Student: The target is a phage head completion protein from Kocuria: MSLRSAPRHTVTVTTVQRVPDGMGGYEDVEQPPVTRRCNVYPLSATERYELGLQAVTTYQVFDHEQQVDPGAGPWPGGNHTRITWDGRTFQQEGEPMVHTMSRRTSHQRIVMTALAAKAR

The starting binder is a nanobody, numbered sequentially: QVQLVESGGGLVQSGDSLRLSCTASGRDVSLMPKGWYRQAPGKRRELVADISFFGSAEYADSVKGRFTISRDNTKDTVYLQMNSLKPEDTAVYYCNAYDPTEERDYWGKGTQVTVSS

Where do they meet?

Tutor: Mainly at the target's N-terminal stretch, including L3, R4 and R8, and a strand surface bearing V40, Y41, P42, Y59 and W85. The binder's acidic D50, E58 and D105 pair with the arginines, while its F53, F54 and Y98 cover nonpolar surface. All structures and binding effects here are model predictions, not experimental findings. Each step changes the baseline, the best design so far.

Student: With K34R and E58Q, is predicted binding stronger or weaker?

Tutor: Much weaker, with no reliable pose. Binder K34 only grazes target R4, but E58 forms a salt bridge with R8. Glutamine removes that charge, a plausible cost, though the changes aren't separated.

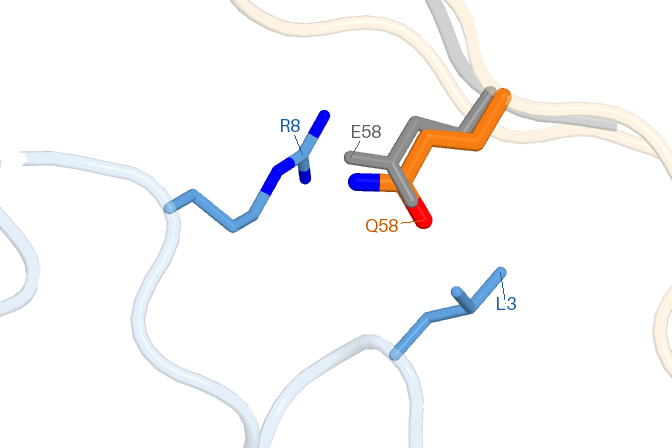
E58Q overlaid on the earlier pose near L3 and R8, with the old side chain gray, the new orange and target residues blue. Throughout, dashed lines are the polar contacts of just the one model drawn; only those that persist from model to model count as bonds in the text.

Student: True or false: D28N, L31T, E58D and Y98H together lower predicted affinity.

Tutor: True, sharply, and the placement becomes uncertain. Among the original contacts, binder L31 rests on target P42, and Y98 on R4 and Y41. Smaller, more polar replacements may cover those surfaces poorly.

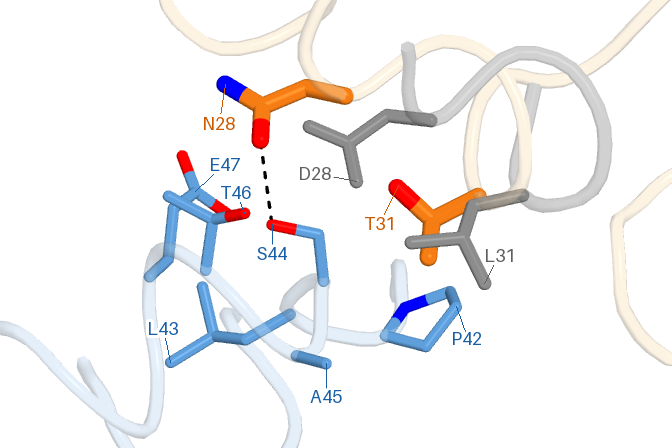
D28N and L31T beside target P42, S44 and A45.

Student: If I introduce D28T, P33Q, D50E and Y98F, does predicted binding go down?

Tutor: Yes, steeply, leaving no dependable structure. Binder P33 lies against target Y41, and D50 pairs with R4 and R8. Losing proline's rigidity or lengthening the acid could upset that fit.

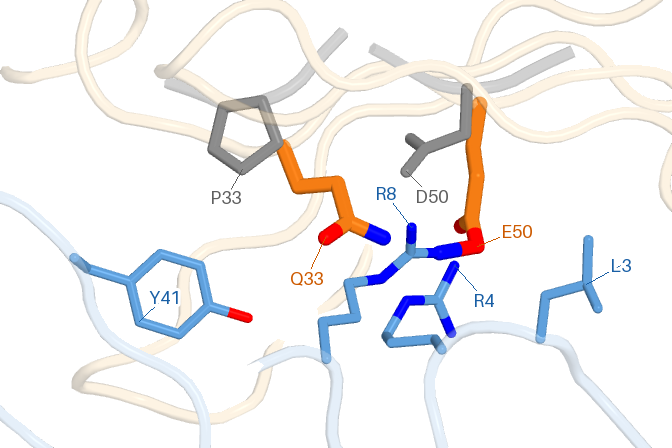
D50E and P33Q near target R4, R8 and Y41.

Student: Stronger or weaker in the model with R27H, F54L, P100H and T101Q?

Tutor: Far weaker, without a convincing pose. Binder F54 nestles against target V40, Y59 and W85, where leucine would offer less surface. But P100 on target Y41 and T101's hydrogen bond to Q60 are also at stake.

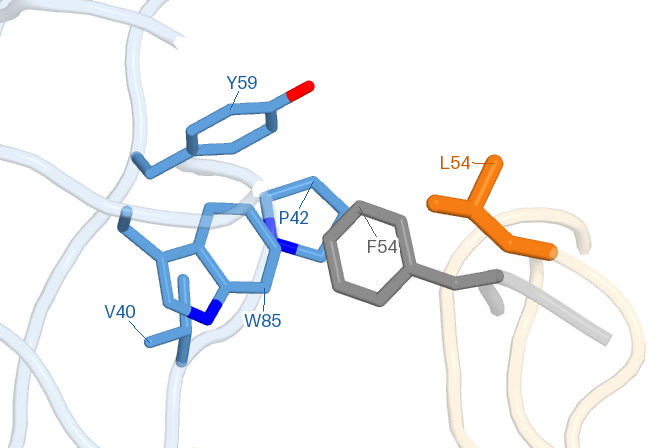
F54L overlaid on the earlier pose among target V40, P42, Y59 and W85.

Student: True or false: the S52D, E58D variant is predicted to bind less tightly.

Tutor: False; it binds more tightly in the model and becomes the baseline. Binder S52 has no lasting contact, whereas D52 hydrogen-bonds to target H9. The shorter D58 hardly reaches R8, and binder D50 and N96 lose their bonds to R4. The new bond may compensate, but the contacts don't fully explain the gain.

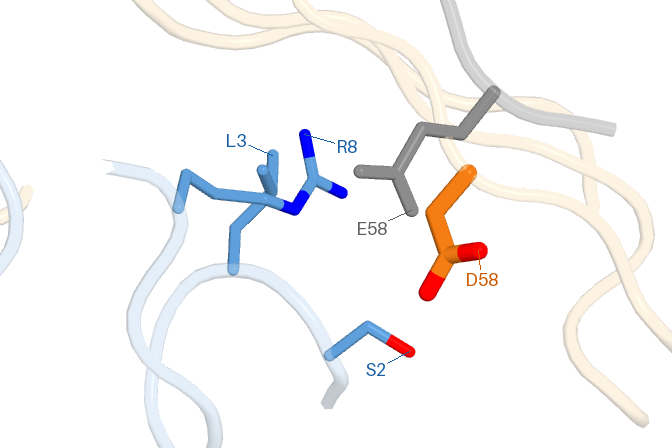
E58D near target S2, L3 and R8.

Student: Does predicted binding drop with D28G, K34V, D50N and S56V?

Tutor: Yes, a long way. Binder N50 still touches target L3 but loses the salt bridge to R8, and G28 gives up S44 and A45. V56 keeps its backbone bond to R8, and position 34 stays out of contact. I suspect the lost acids.

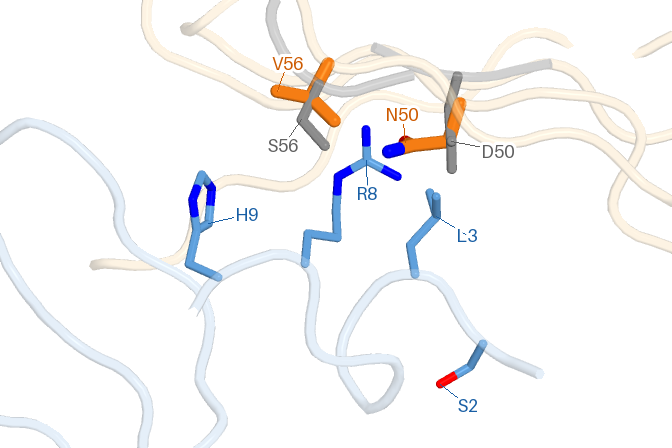
D50N and S56V around target L3, R8 and H9.

Student: Which way does the prediction go for D28N, D52S, A57T and T101H?

Tutor: Much weaker, with no trustworthy pose. The changes remove the aspartate that bonds to target H9 and the threonine that bonds to Q60. Either could matter, as could the other two.

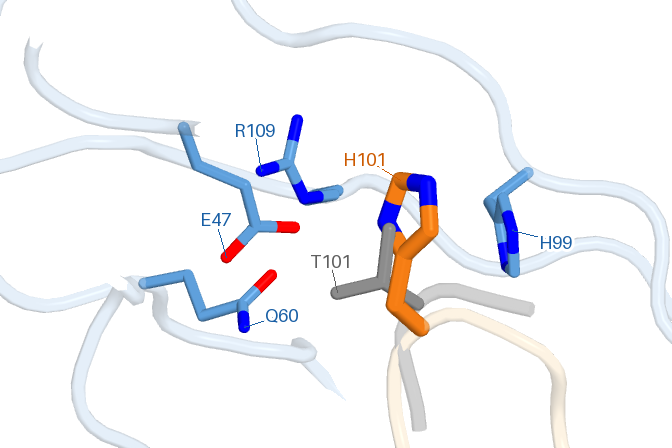
T101H near target Q60, H99 and R109.

Student: True or false: L31I, P33I, K34Y and D58K reduce expected affinity.

Tutor: True, and the pose shifts. The binder's isoleucines keep target P42 and Y41, but position 33 loses L3. K58 bonds to L3's backbone while bringing positive charge close to R8, which probably repels it.

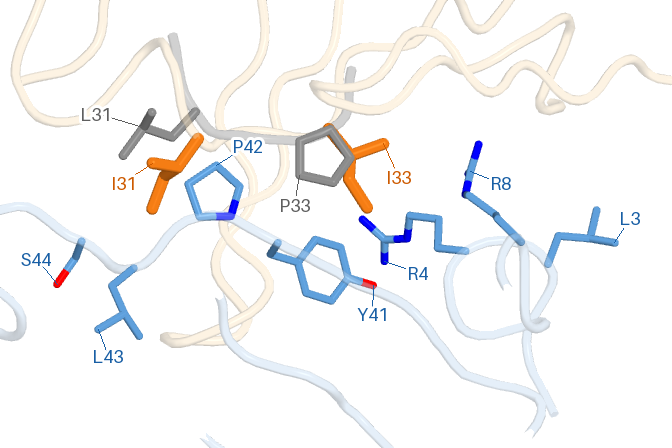
L31I and P33I near target L3, Y41 and P42.

Student: If I introduce F54W and S56A, does modelled binding fall?

Tutor: No, it holds steady, so the baseline stays. Binder W54 keeps phenylalanine's partners, adding target H9 and a bond to V40's backbone. A56 leans on R8, while D28 loses its bond to A45. The patch seems to accept a larger ring, without net benefit here.

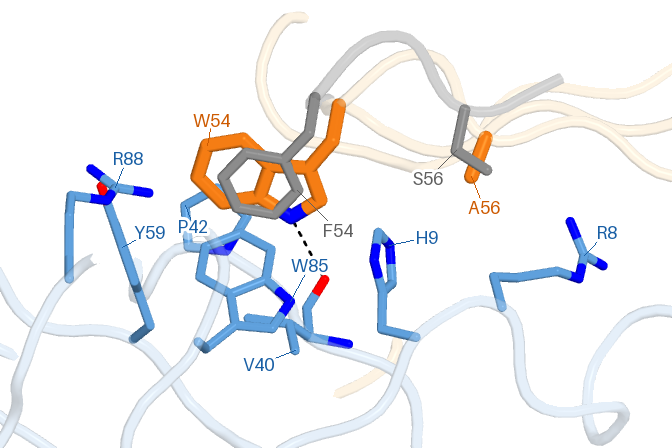
F54W and S56A near target R8, H9, V40 and W85.

Student: D28S with P100F: stronger or weaker predicted binding?

Tutor: Far weaker. Binder F100 reaches beyond target Y41 to N39 and F62, but S28 lets go of S44 and A45. That loss, or removing a proline that shapes CDR3, may outweigh the extra contact.

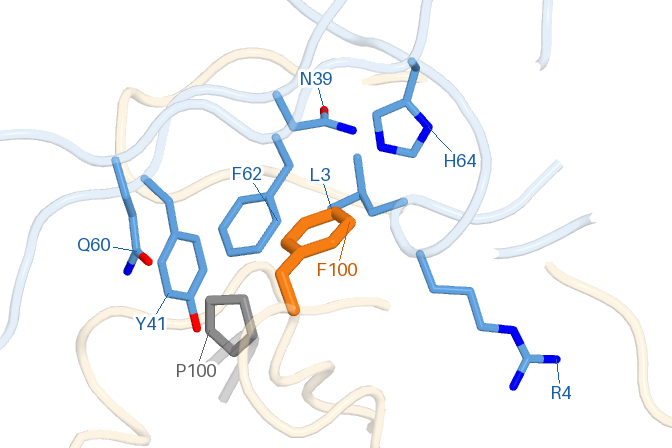
P100F beside target N39, Y41 and F62.

Student: True or false: S56A with Y98W loosens predicted binding.

Tutor: False; it tightens, and both changes join the baseline. Binder Y98 touches just target R4, whereas W98 also spans Y41, F62 and M101. A56 trades its backbone bond for nonpolar contact with R8, and binder E103 bonds to H99. The broad ring plausibly helps, though it isn't tested alone.

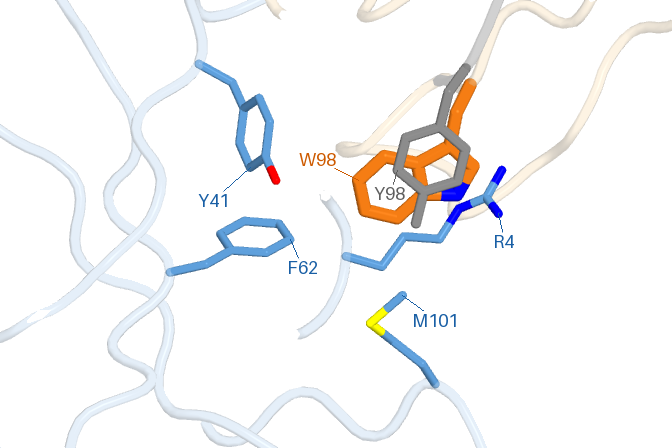
Y98W among target R4, Y41, F62 and M101.

Student: Do T101N and R104E bring predicted binding down?

Tutor: No, it stays about level, and neither is kept. Asparagine preserves threonine's hydrogen bond to target Q60, and binder position 104 makes no consistent contact with either charge.

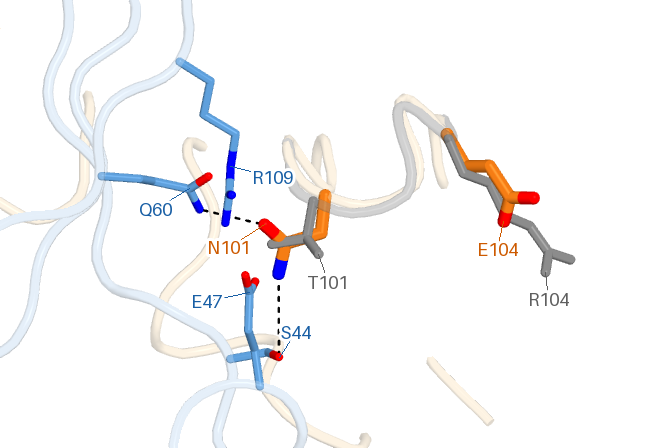
T101N and R104E near target E47, Q60 and R109.

Student: And that pair plus the binder's D28N and Y59N: stronger or weaker?

Tutor: Predicted stronger, so all four enter the baseline. Binder N101 adds a backbone bond to target H99 as E103 loses its bond there, D50 gains one to R8, and F54 reaches Y41. N28 only skims S44 and A45, and N59 brushes M1. Since the pair alone is neutral, these additions seem to matter, perhaps indirectly.

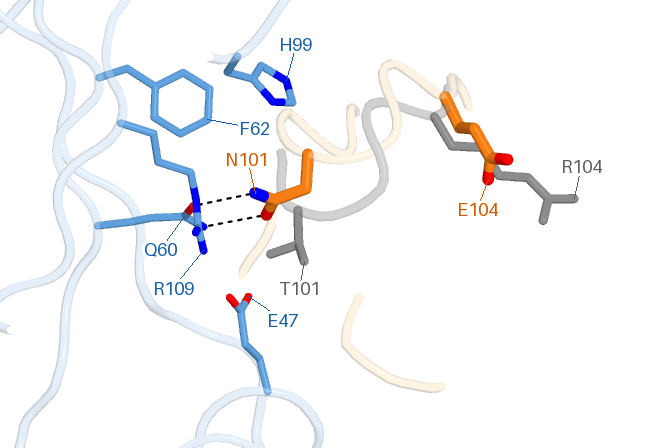
T101N and R104E with target Q60, F62 and H99.

Student: True or false: D50P, A56L, N101S and E103T weaken modelled binding.

Tutor: True, severely, and no pose is convincing. Proline lacks both the charge and the backbone NH of binder D50, which engages target L3 and R8. Leucine may crowd R8, and the shorter T103 may miss M101 and S102.

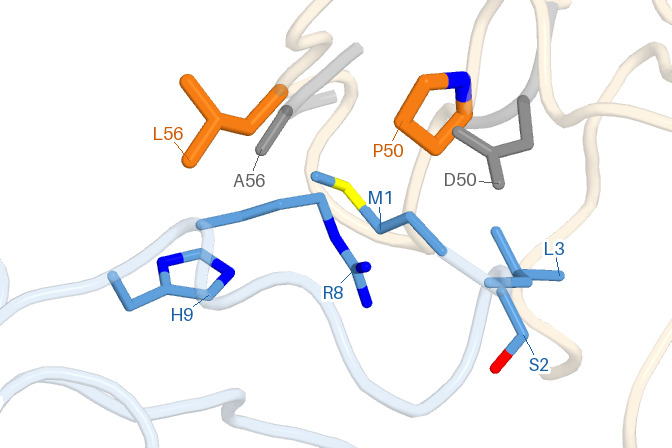
D50P and A56L near target L3, R8 and H9.

Student: If I introduce D52S, N59Y, W98H and N101L, does expected affinity drop?

Tutor: Yes, heavily, with the binding mode unresolved. Binder D52's bond to target H9, W98's cover over R4 and M101, and N101's bond to Q60 are all put at risk, so no single cause stands out.

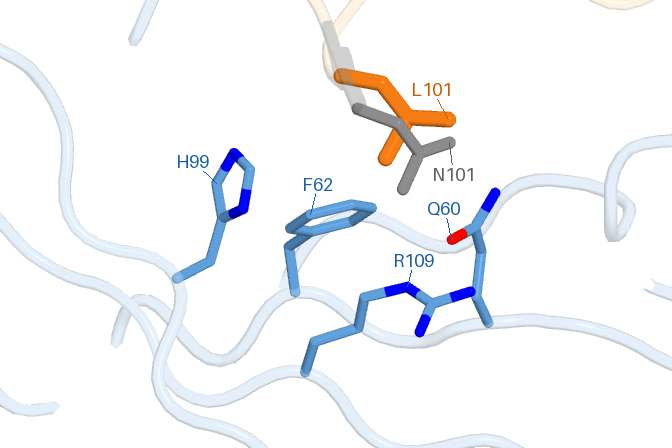
N101L near target Q60, H99 and R109.

Student: Is D52Q with A57P predicted stronger or weaker?

Tutor: Much weaker. Binder Q52 lies against target R8 instead of bonding to H9, and P57 loses alanine's faint contact with R8. The pose moves and binder D50's hydrogen bonds to L3 and R8 disappear, suggesting a disturbed CDR2.

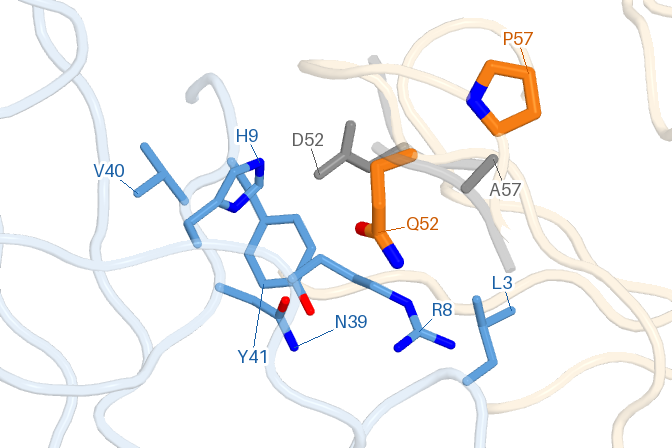
D52Q and A57P near target L3, R8 and H9.

Student: True or false: N28G with N101L is predicted to bind less tightly.

Tutor: False; it is roughly equal, and the baseline stands. Binder G28 gives up only faint contacts. L101 exchanges the bonds to target Q60 and H99 for contact with R109, so those bonds appear dispensable here.

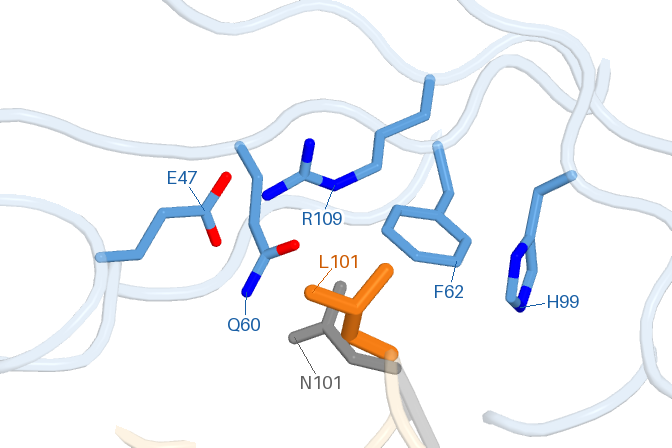
N101L beside target Q60, H99 and R109.

Student: Which design is best overall?

Tutor: The one carrying D28N, S52D, S56A, E58D, Y59N, Y98W, T101N and R104E. It has a confidently modelled interface and is predicted to bind far better than the start: QVQLVESGGGLVQSGDSLRLSCTASGRNVSLMPKGWYRQAPGKRRELVADIDFFGAADNADSVKGRFTISRDNTKDTVYLQMNSLKPEDTAVYYCNAWDPNEEEDYWGKGTQVTVSS

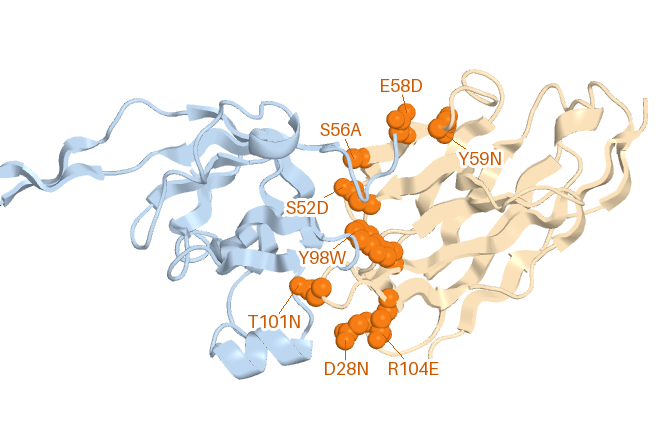
The final complex, target pale blue and binder pale orange, with side chains that differ from the start as orange spheres.

Student: So what does this target want from a binder?

Tutor: The predictions favor acids facing its basic N-terminal stretch: binder D50 at target R8, D52 at H9 and D105 at R4. They also favor broad aromatics, with phenylalanine or tryptophan at binder 54 over target V40, Y59 and W85, and tryptophan at 98 over R4 and M101. Binder L31, P33, F53 and P100 complete the cover over target Y41 and P42.

Binder positions 101 and 104 look more forgiving, as does 28 in the later baseline. The predictions argue against positive charge near target R8, shrinking the aromatics, adding prolines to CDR2, or replacing binder D50, D52 or P100, although each warning rests on changes made in combination.